Substitutions in an antibody Fv against Tropinone reductase-like 1

The target is Tropinone reductase-like 1 from Pentapetalae, possibly one domain of it: MNGHASVVPIGKRLEGKVAIITGGASGIGESTARLFVRHGAKVIIADVQDDIGLSICRHLASHGTASFVHCDVTSDSDVKNVVDTAVSKYGKLDIMFNNAAYPAT

The starting Fv, numbered sequentially along each chain, is: VH: EVQLVESGGDLVKPGGSLKLSCAASGFTISDYAMSWVRQTPDKRLEWVATITAIGSPTYYPDSVKGRFTISRDNAKNTLYLQMSSLKSEDSAMYYCARDDSVVTGFFDYWGQGTLVTVSA VL: DIVMTQSPSSLTVTAGEKVTMSCTSSQSSSRRSFRHRSLTWYQQKPGQPPKVLIYWAKYRDSGVPDRFTGSGSGTDFTLTISSVQAEDLAVYYCQNDYSTPSTFGGGTKLELK

Computed backbone of the complex, before any changes:
């Protein structure tokens, strides 16, 4: 919590940040991705639901920067690929938001 | 509407230098990885440079590494390719290309190209 | 470097025919998550830059007619045009971005009789 916040609306608190959102093709993940994009972040949605994830990213791309990477969070190589993509596409990774629901809920 | 317009292609002698420009409109270049891709006279396509959205790192194939430098001026919404130590095999149509915003690994928009000819 | 081999180098067909062309990579992408996004098909008409048709081996880009179908995984990929139209006359390229450098196939030229 930032206690020094200006009283004016905060437009882009995440401007210039690069974020990965796992499980981002779900309702909560999509909402988080939209929020991050609205606040200026470059967002990678990482999910196994390719059709849904691509659709979300195509929609968000008209409002900011969003990309999709197929990722099964139980796969070490998939997780490495998502991180490598953040670096190769955007040059860094600042935020890893772990939203993916593991089957044990 | 997305547009990419290349310029600066010319006839140069071997060992010469040339700087290509790519003016982008309809999108903000700083949100994308941007690339140069060339098409040689035999119609083969070769990737030659990529710059990330924030300007670093940059990537090159061995065929041009150390001779070509990709750069961007985000305030002008413009991509550049500085070429030096040019060889005859560098003769090609040079395309400015935008890396897809949603799916990494392909180029969703290309310019019309600028022709570089390296000839003695 | 991954070598992308396209065959045939050219095709001459009658309008309305089904056309299949292939793209083979020298290394498999099936052991990495990249295979879903690693193979792209481009169409290049005379005097124009390449234009994306298919990404991730099977997804049609916006505005691409459904007569274009991409398939395959691992090392072997195909582009199929179910009923060739006159406007489909072009050179078709595949591209693999499995690893650096990204590489293109040599192209398949499609012509009408």
């Amino acid at each position: 919590m930032n206690g020094h916040a200006s009283v004016v609306p905060i437009g882009k608190r995440l401007e210039g940040k690069v974020a990965i959102i796992t499980g981002g093709a779900s309702g909560i993940g999509e909402s988080t991705a939209r929020l991050f994009v609205r606040h200026g972040a470059k967002v990678i949605i990482a999910d196994v639901q390719d059709d849904i994830g691509l659709s979300i990213c195509r929609h968000l791309a008209s409002h900011g920067t969003a990309s999709f990477v197929h990722c099964d969070v139980t796969s070490d190589s998939d997780v490495k690929n998502v991180v490598d993509t953040a670096v190769s596409k955007y040059g860094k990774l600042d935020i890893m938001f772990n939203n993916a629901a593991y089957p044990a809920t | 509407e997305v547009q990419l317009v290349e310029s600066g292609g010319d006839l140069v002698k071997p060992g010469g230098s040339l700087k290509l420009s790519c003016a982008a409109s309809g999108f903000t270049i700083s949100d994308y990885a941007m690339s140069w891709v060339r098409q040689t006279p035999d119609k083969r396509l070769e990737w030659v440079a990529t710059i990330t959205a924030i300007g670093s790192p940059t990537y090159y194939p061995d065929s041009v590494k150390g001779r070509f430098t990709i750069s961007r001026d985000n305030a002008k919404n413009t991509l550049y390719l500085q070429m030096s130590s040019l060889k005859s095999e560098d003769s090609a149509m040079y395309y400015c290309a935008r890396d897809d915003s949603v799916v990494t690994g392909f180029f969703d928009y290309w310019g019309q190209g600028t022709l570089v000819t390296v000839s003695a | 470097d991954i070598v992308m081999t396209q065959s045939p180098s050219s095709l001459t067909v009658t309008a309305g025919e089904k056309v299949t062309m292939s793209c083979t990579s020298s290394q498999s992408s099936s052991r990495r998550s990249f295979r879903h996004r690693s193979l792209t098909w481009y169409q290049q008409k005379p005097g124009q830059p390449p234009k994306v048709l298919i990404y991730w081996a099977k997804y049609r880009d916006s505005g691409v007619p459904d007569r274009f179908t991409g398939s395959g995984s691992g090392t072997d990929f195909t582009l199929t045009i179910s009923s060739v139209q006159a406007e489909d006359l072009a050179v078709y390229y595949c591209q693999n971005d499995y690893s650096t450098p990204s590489t293109f196939g040599g192209g398949t030229k499609l012509e009408l009789k």

All structures and binding outcomes here are computer predictions rather than measurements.

The first variant makes heavy-chain V102→W in the starting design, which is the reference until something improves on it. This CDR-H3 valine rests against target C57 and R58, and its backbone hydrogen-bonds to that of target F68. The predicted outcome is a large loss of binding. The model finds no reliable placement for the variant, which suggests that the indole is too bulky for a site where two backbones meet.

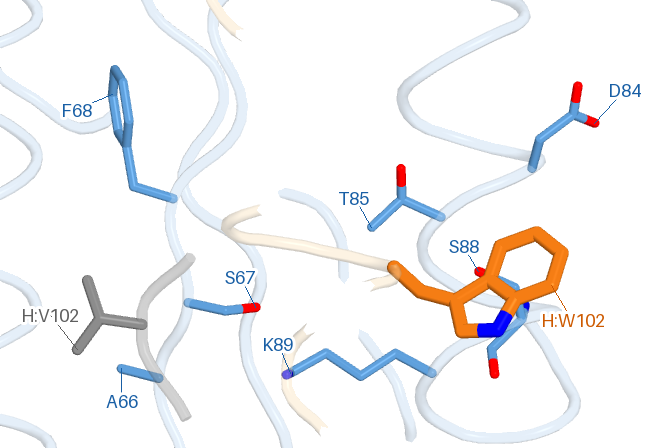
Heavy-chain V102→W is overlaid on the reference pose near target S67, F68 and K89, with the old side chain gray, the new one orange and target residues blue. Throughout, dashed lines are the polar contacts of just the one model drawn; some don't hold up in repeat predictions, and the text doesn't count them.

Heavy-chain F106→G removes a CDR-H3 ring that has no consistent contact with the target. The effect on predicted binding is strongly negative. No convincing complex emerges, and direct contacts do not explain why. The phenylalanine may support the loop from within the antibody, where glycine would leave a cavity and a looser backbone.

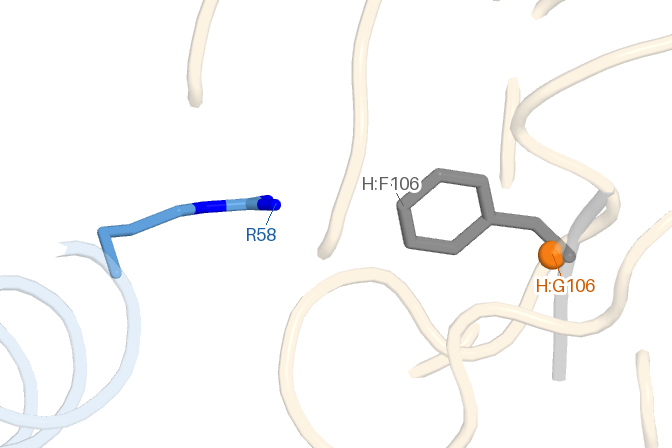
Heavy-chain F106→G is overlaid on the reference pose, with target R58.

Light-chain Y55→E replaces a framework tyrosine that lies against L54 in a target helix. Under this substitution, modelled affinity moves sharply downward. The binding geometry becomes uncertain, plausibly because a carboxylate is costly to bury and cannot cover a leucine as an aromatic ring does.

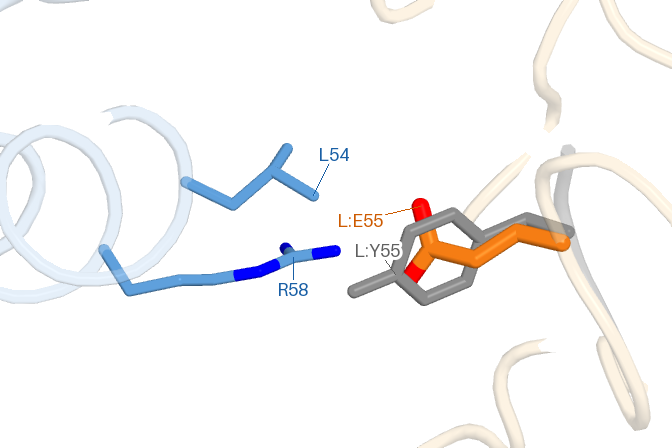
Light-chain Y55→E is superimposed on the reference pose beside target L54 and R58.

Heavy-chain T104→S takes a methyl group from the CDR-H3 residue touching target T85. Variant and reference are predicted to bind about equally. Serine hydrogen-bonds to target K89 in place of that packing, apparently an even trade, and the threonine stays.

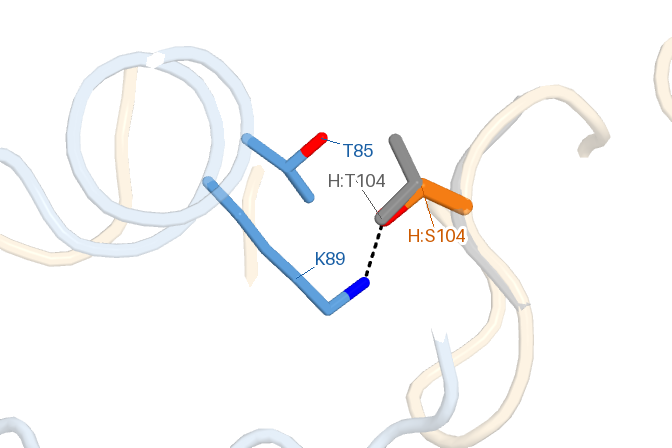
Heavy-chain T104→S is shown with target T85 and K89.

Heavy-chain S101→E changes a CDR-H3 serine that only grazes target A61, A66, S67, K89 and Y90. The computed outcome is a large loss of binding. The variant has no dependable bound arrangement. Although a lysine is nearby, those faint contacts may outline a space too tight for a longer, charged side chain.

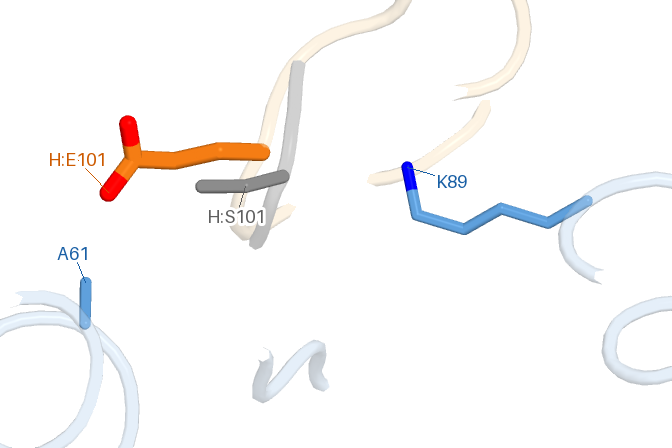
Heavy-chain S101→E appears with target A61 and K89.

Heavy-chain V102→Y returns to the valine that sits against target C57 and R58 and pairs with the target F68 backbone. The effect on predicted binding is negative. Tyrosine keeps all of these contacts and also reaches target A61, so the contacts alone do not account for the loss. As with tryptophan, fitting a ring here may strain the loop.

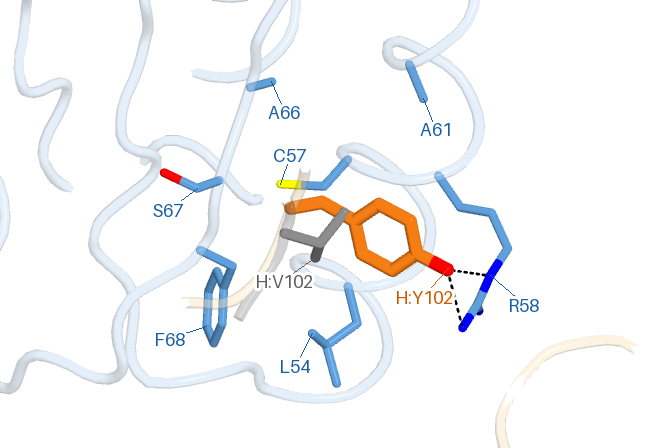
Heavy-chain V102→Y is shown among target C57, R58, A61 and F68.

Light-chain R37→K exchanges one positive side chain for another at a CDR-L1 position with no persistent target contact in the reference. Expected affinity hardly moves. Lysine makes no lasting contact either. Elsewhere, heavy-chain A33 comes to rest on target K89 without evident benefit, and the arginine is retained.

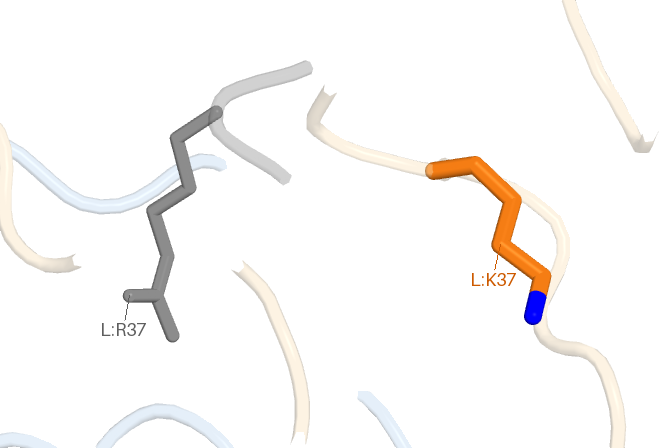
Light-chain R37→K is shown with the reference binder overlaid on the variant's pose and no target residue near enough to draw.

Heavy-chain T52→H alters a CDR-H2 threonine that lies against target S88 and G91. The variant is predicted to bind far more weakly than the reference. It cannot be placed on the target with confidence. This position faces the end of a target helix, where there is probably too little room for an imidazole ring.

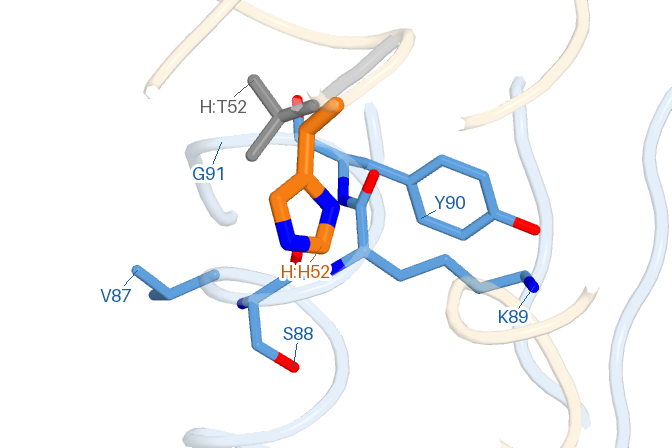
Heavy-chain T52→H is overlaid on the reference pose beside target V87 through G91.

Light-chain H36→F replaces the CDR-L1 histidine that leans on target H70. The predicted outcome is a severe loss of binding. With no trustworthy complex to inspect, the cause is uncertain. The histidine's smaller ring or polar nitrogens may matter for the fit or for the shape of the loop.

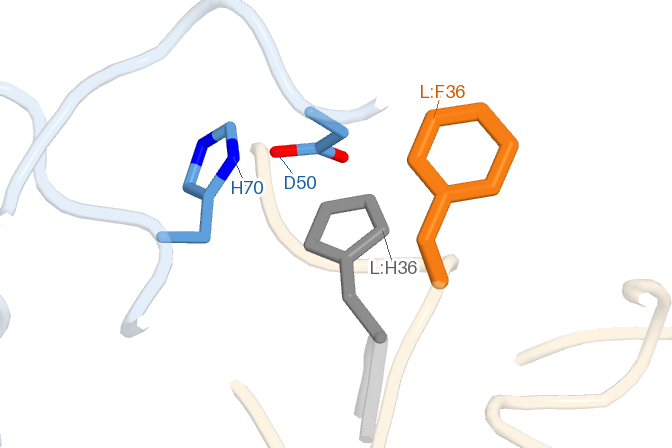
Light-chain H36→F is superimposed on the reference pose near target D50 and H70.

Heavy-chain T104→P puts proline at the CDR-H3 position that touches target T85. The effect on modelled binding is positive, and this variant becomes the reference. Proline nestles among target S67, V69, T85 and K89, spanning a strand and a helix. Heavy-chain A33 also meets target K89, while heavy-chain I54 and S101 gain backbone hydrogen bonds to target Y90 and S67, respectively. Since serine changed little, the likely advantage is the nonpolar ring, which both fills space and restrains the loop.

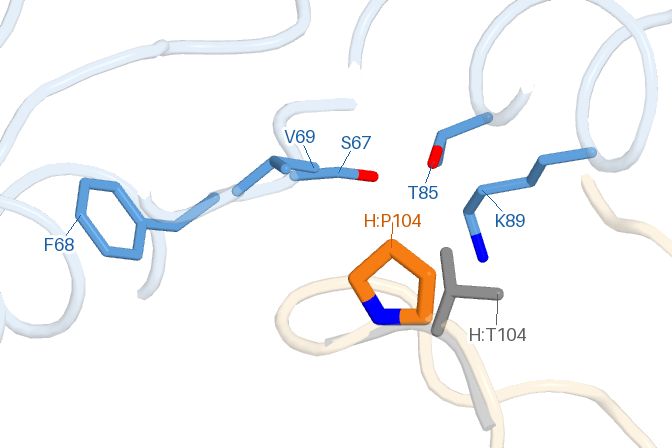
Heavy-chain T104→P is shown among target S67, V69, T85 and K89.

With the proline carried forward, light-chain R31→H changes a CDR-L1 arginine that touches and hydrogen-bonds to target S77. Predicted affinity stays about where it was. Histidine only brushes that serine, suggesting that the original hydrogen bond is worth little, as is common when water can replace a partner. The substitution is not kept.

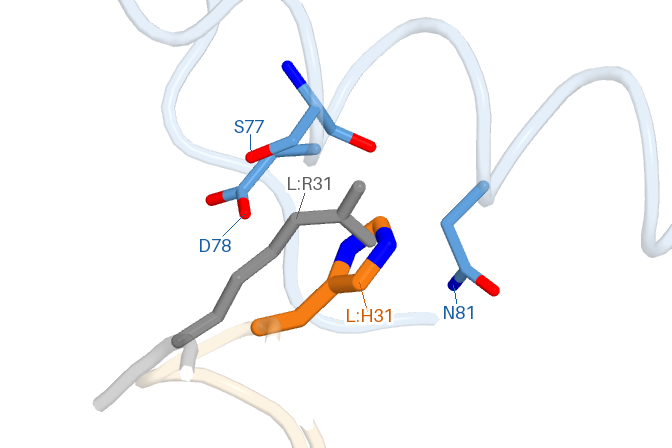
Light-chain R31→H appears with target S77, D78 and N81.

Light-chain S33→G removes a CDR-L1 side chain at a position that hydrogen-bonds to target D78 in the current reference. Of the two designs, the variant is expected to bind more weakly. Glycine has no stable contact, light-chain R31 loses its packing against target S77, and light-chain R37 loses a hydrogen bond to target H70. The spread of these losses suggests that the whole loop loosens.

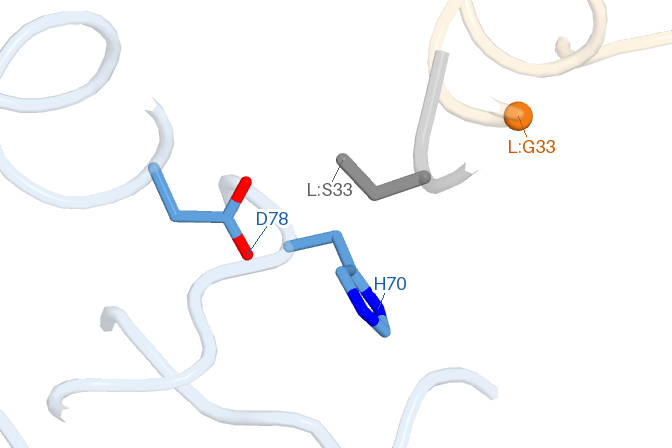
Light-chain S33→G is shown with target H70 and D78.

Heavy-chain V102→T swaps a methyl for a hydroxyl on the valine touching target C57 and R58. The computed outcome is a loss of binding. Threonine keeps target C57 and the backbone bond to target F68 but gives up target R58. Heavy-chain S101 loses its bond to target S67, and heavy-chain P104 its packing against target S67 and K89. Together with the aromatic variants, this points to a site that prefers a side chain both compact and nonpolar.

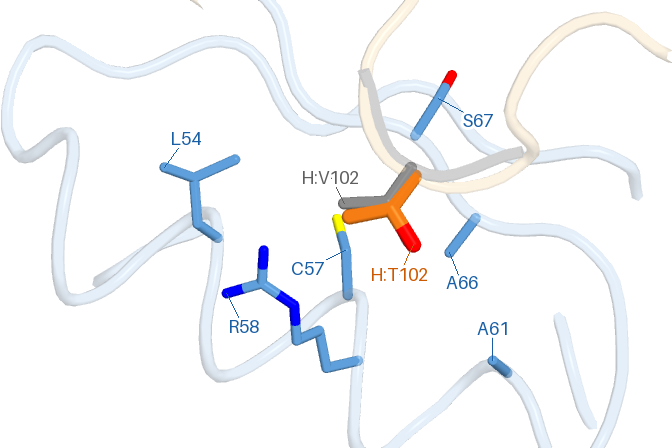
Heavy-chain V102→T is shown among target L54, C57, R58 and S67.

Heavy-chain I54→D replaces a CDR-H2 isoleucine that lies across target Y90, G91 and K92 and shares a backbone hydrogen bond with that tyrosine. The effect on predicted binding is strongly negative. Aspartate retains the backbone bond but packs only against target K92, and heavy-chain P104 slips off target S67. The cost of stripping water from a carboxylate near the target backbone may outweigh any attraction to the lysine.

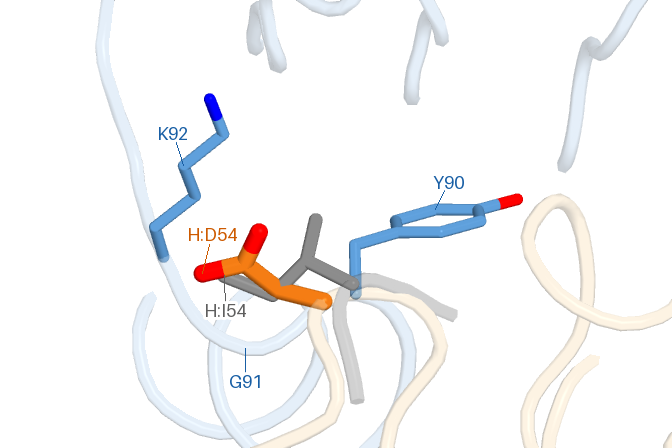
Heavy-chain I54→D appears beside target Y90, G91 and K92.

Heavy-chain I54→A trims the same isoleucine, which covers target Y90 through K92, to a methyl group. Modelled affinity is essentially unchanged, and the reference stands. Alanine keeps only the backbone bond to target Y90. The side-chain packing therefore seems dispensable, making charge the likelier cause of the aspartate result.

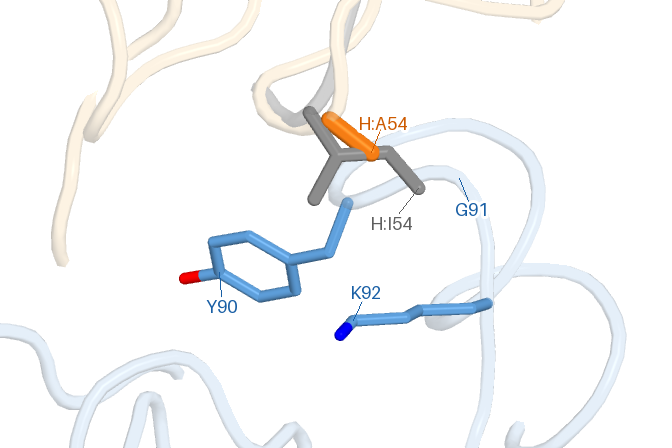
Heavy-chain I54→A appears beside target Y90, G91 and K92.

Heavy-chain T52→S removes a methyl from the threonine that now presses against target S88, K89, Y90 and G91. The variant is predicted to bind far more tightly than the reference and takes its place. Serine only skims target V87 through G91, while heavy-chain P57 gains contact with target V87. Heavy-chain I54 gives up its backbone bond to target Y90 and its packing against target Y90 and K92. These contacts do not readily explain so large a gain. Relief of crowding, letting CDR-H2 settle differently, would fit both this result and that of histidine.

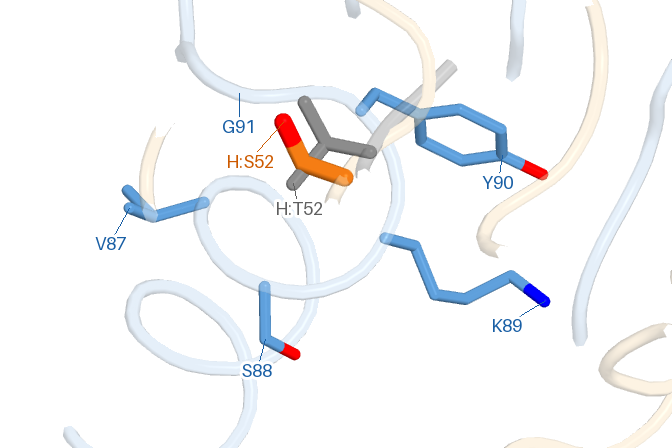
Heavy-chain T52→S is shown beside target V87 through G91.

The best design overall carries heavy-chain T52→S + T104→P, with a confidently modelled interface and far better predicted binding than the start. Its sequence is: VH: EVQLVESGGDLVKPGGSLKLSCAASGFTISDYAMSWVRQTPDKRLEWVATISAIGSPTYYPDSVKGRFTISRDNAKNTLYLQMSSLKSEDSAMYYCARDDSVVPGFFDYWGQGTLVTVSA VL: DIVMTQSPSSLTVTAGEKVTMSCTSSQSSSRRSFRHRSLTWYQQKPGQPPKVLIYWAKYRDSGVPDRFTGSGSGTDFTLTISSVQAEDLAVYYCQNDYSTPSTFGGGTKLELK

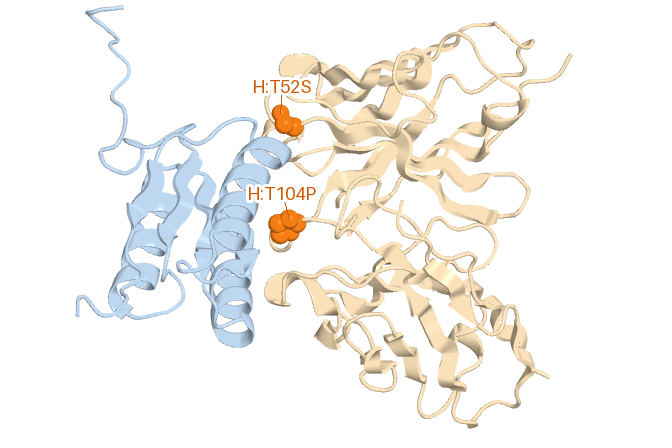
The whole final complex shows the target in pale blue and the binder in pale orange, with heavy-chain T52→S + T104→P as orange spheres.

The predictions favor compact heavy-chain side chains that let the loops form backbone hydrogen bonds with target S67, F68 and K89. In CDR-H3, that means serine at 101, valine at 102 against target C57 and R58, and proline at 104 against target V69 and T85, with phenylalanine kept at 106 as probable support. In CDR-H2 they favor serine at 52, although it is tested only alongside the proline, and accept either isoleucine or alanine at 54 in the threonine-52 background. Heavy-chain D31 makes a salt bridge to target K42 whose value is untested.

On the light chain, the predictions favor keeping Y55, which joins W56 and Y59 in an aromatic cover over target L54. They also favor light-chain H36 and S33, the latter hydrogen-bonded to target D78. Light-chain R31 appears tolerant of change. Light-chain R37 engages target D50 and H70 in the final complex, so its earlier tolerance of lysine may no longer hold.

The changes predicted to weaken binding are aromatic rings at heavy-chain 52 or 102, a polar replacement for heavy-chain V102, acids at heavy-chain 54 or 101 or light-chain 55, phenylalanine at light-chain 36, and glycine at heavy-chain 106 or light-chain 33. Overall, the models appear to favor well-supported loops and an uncrowded fit over larger side chains that simply touch more of the target.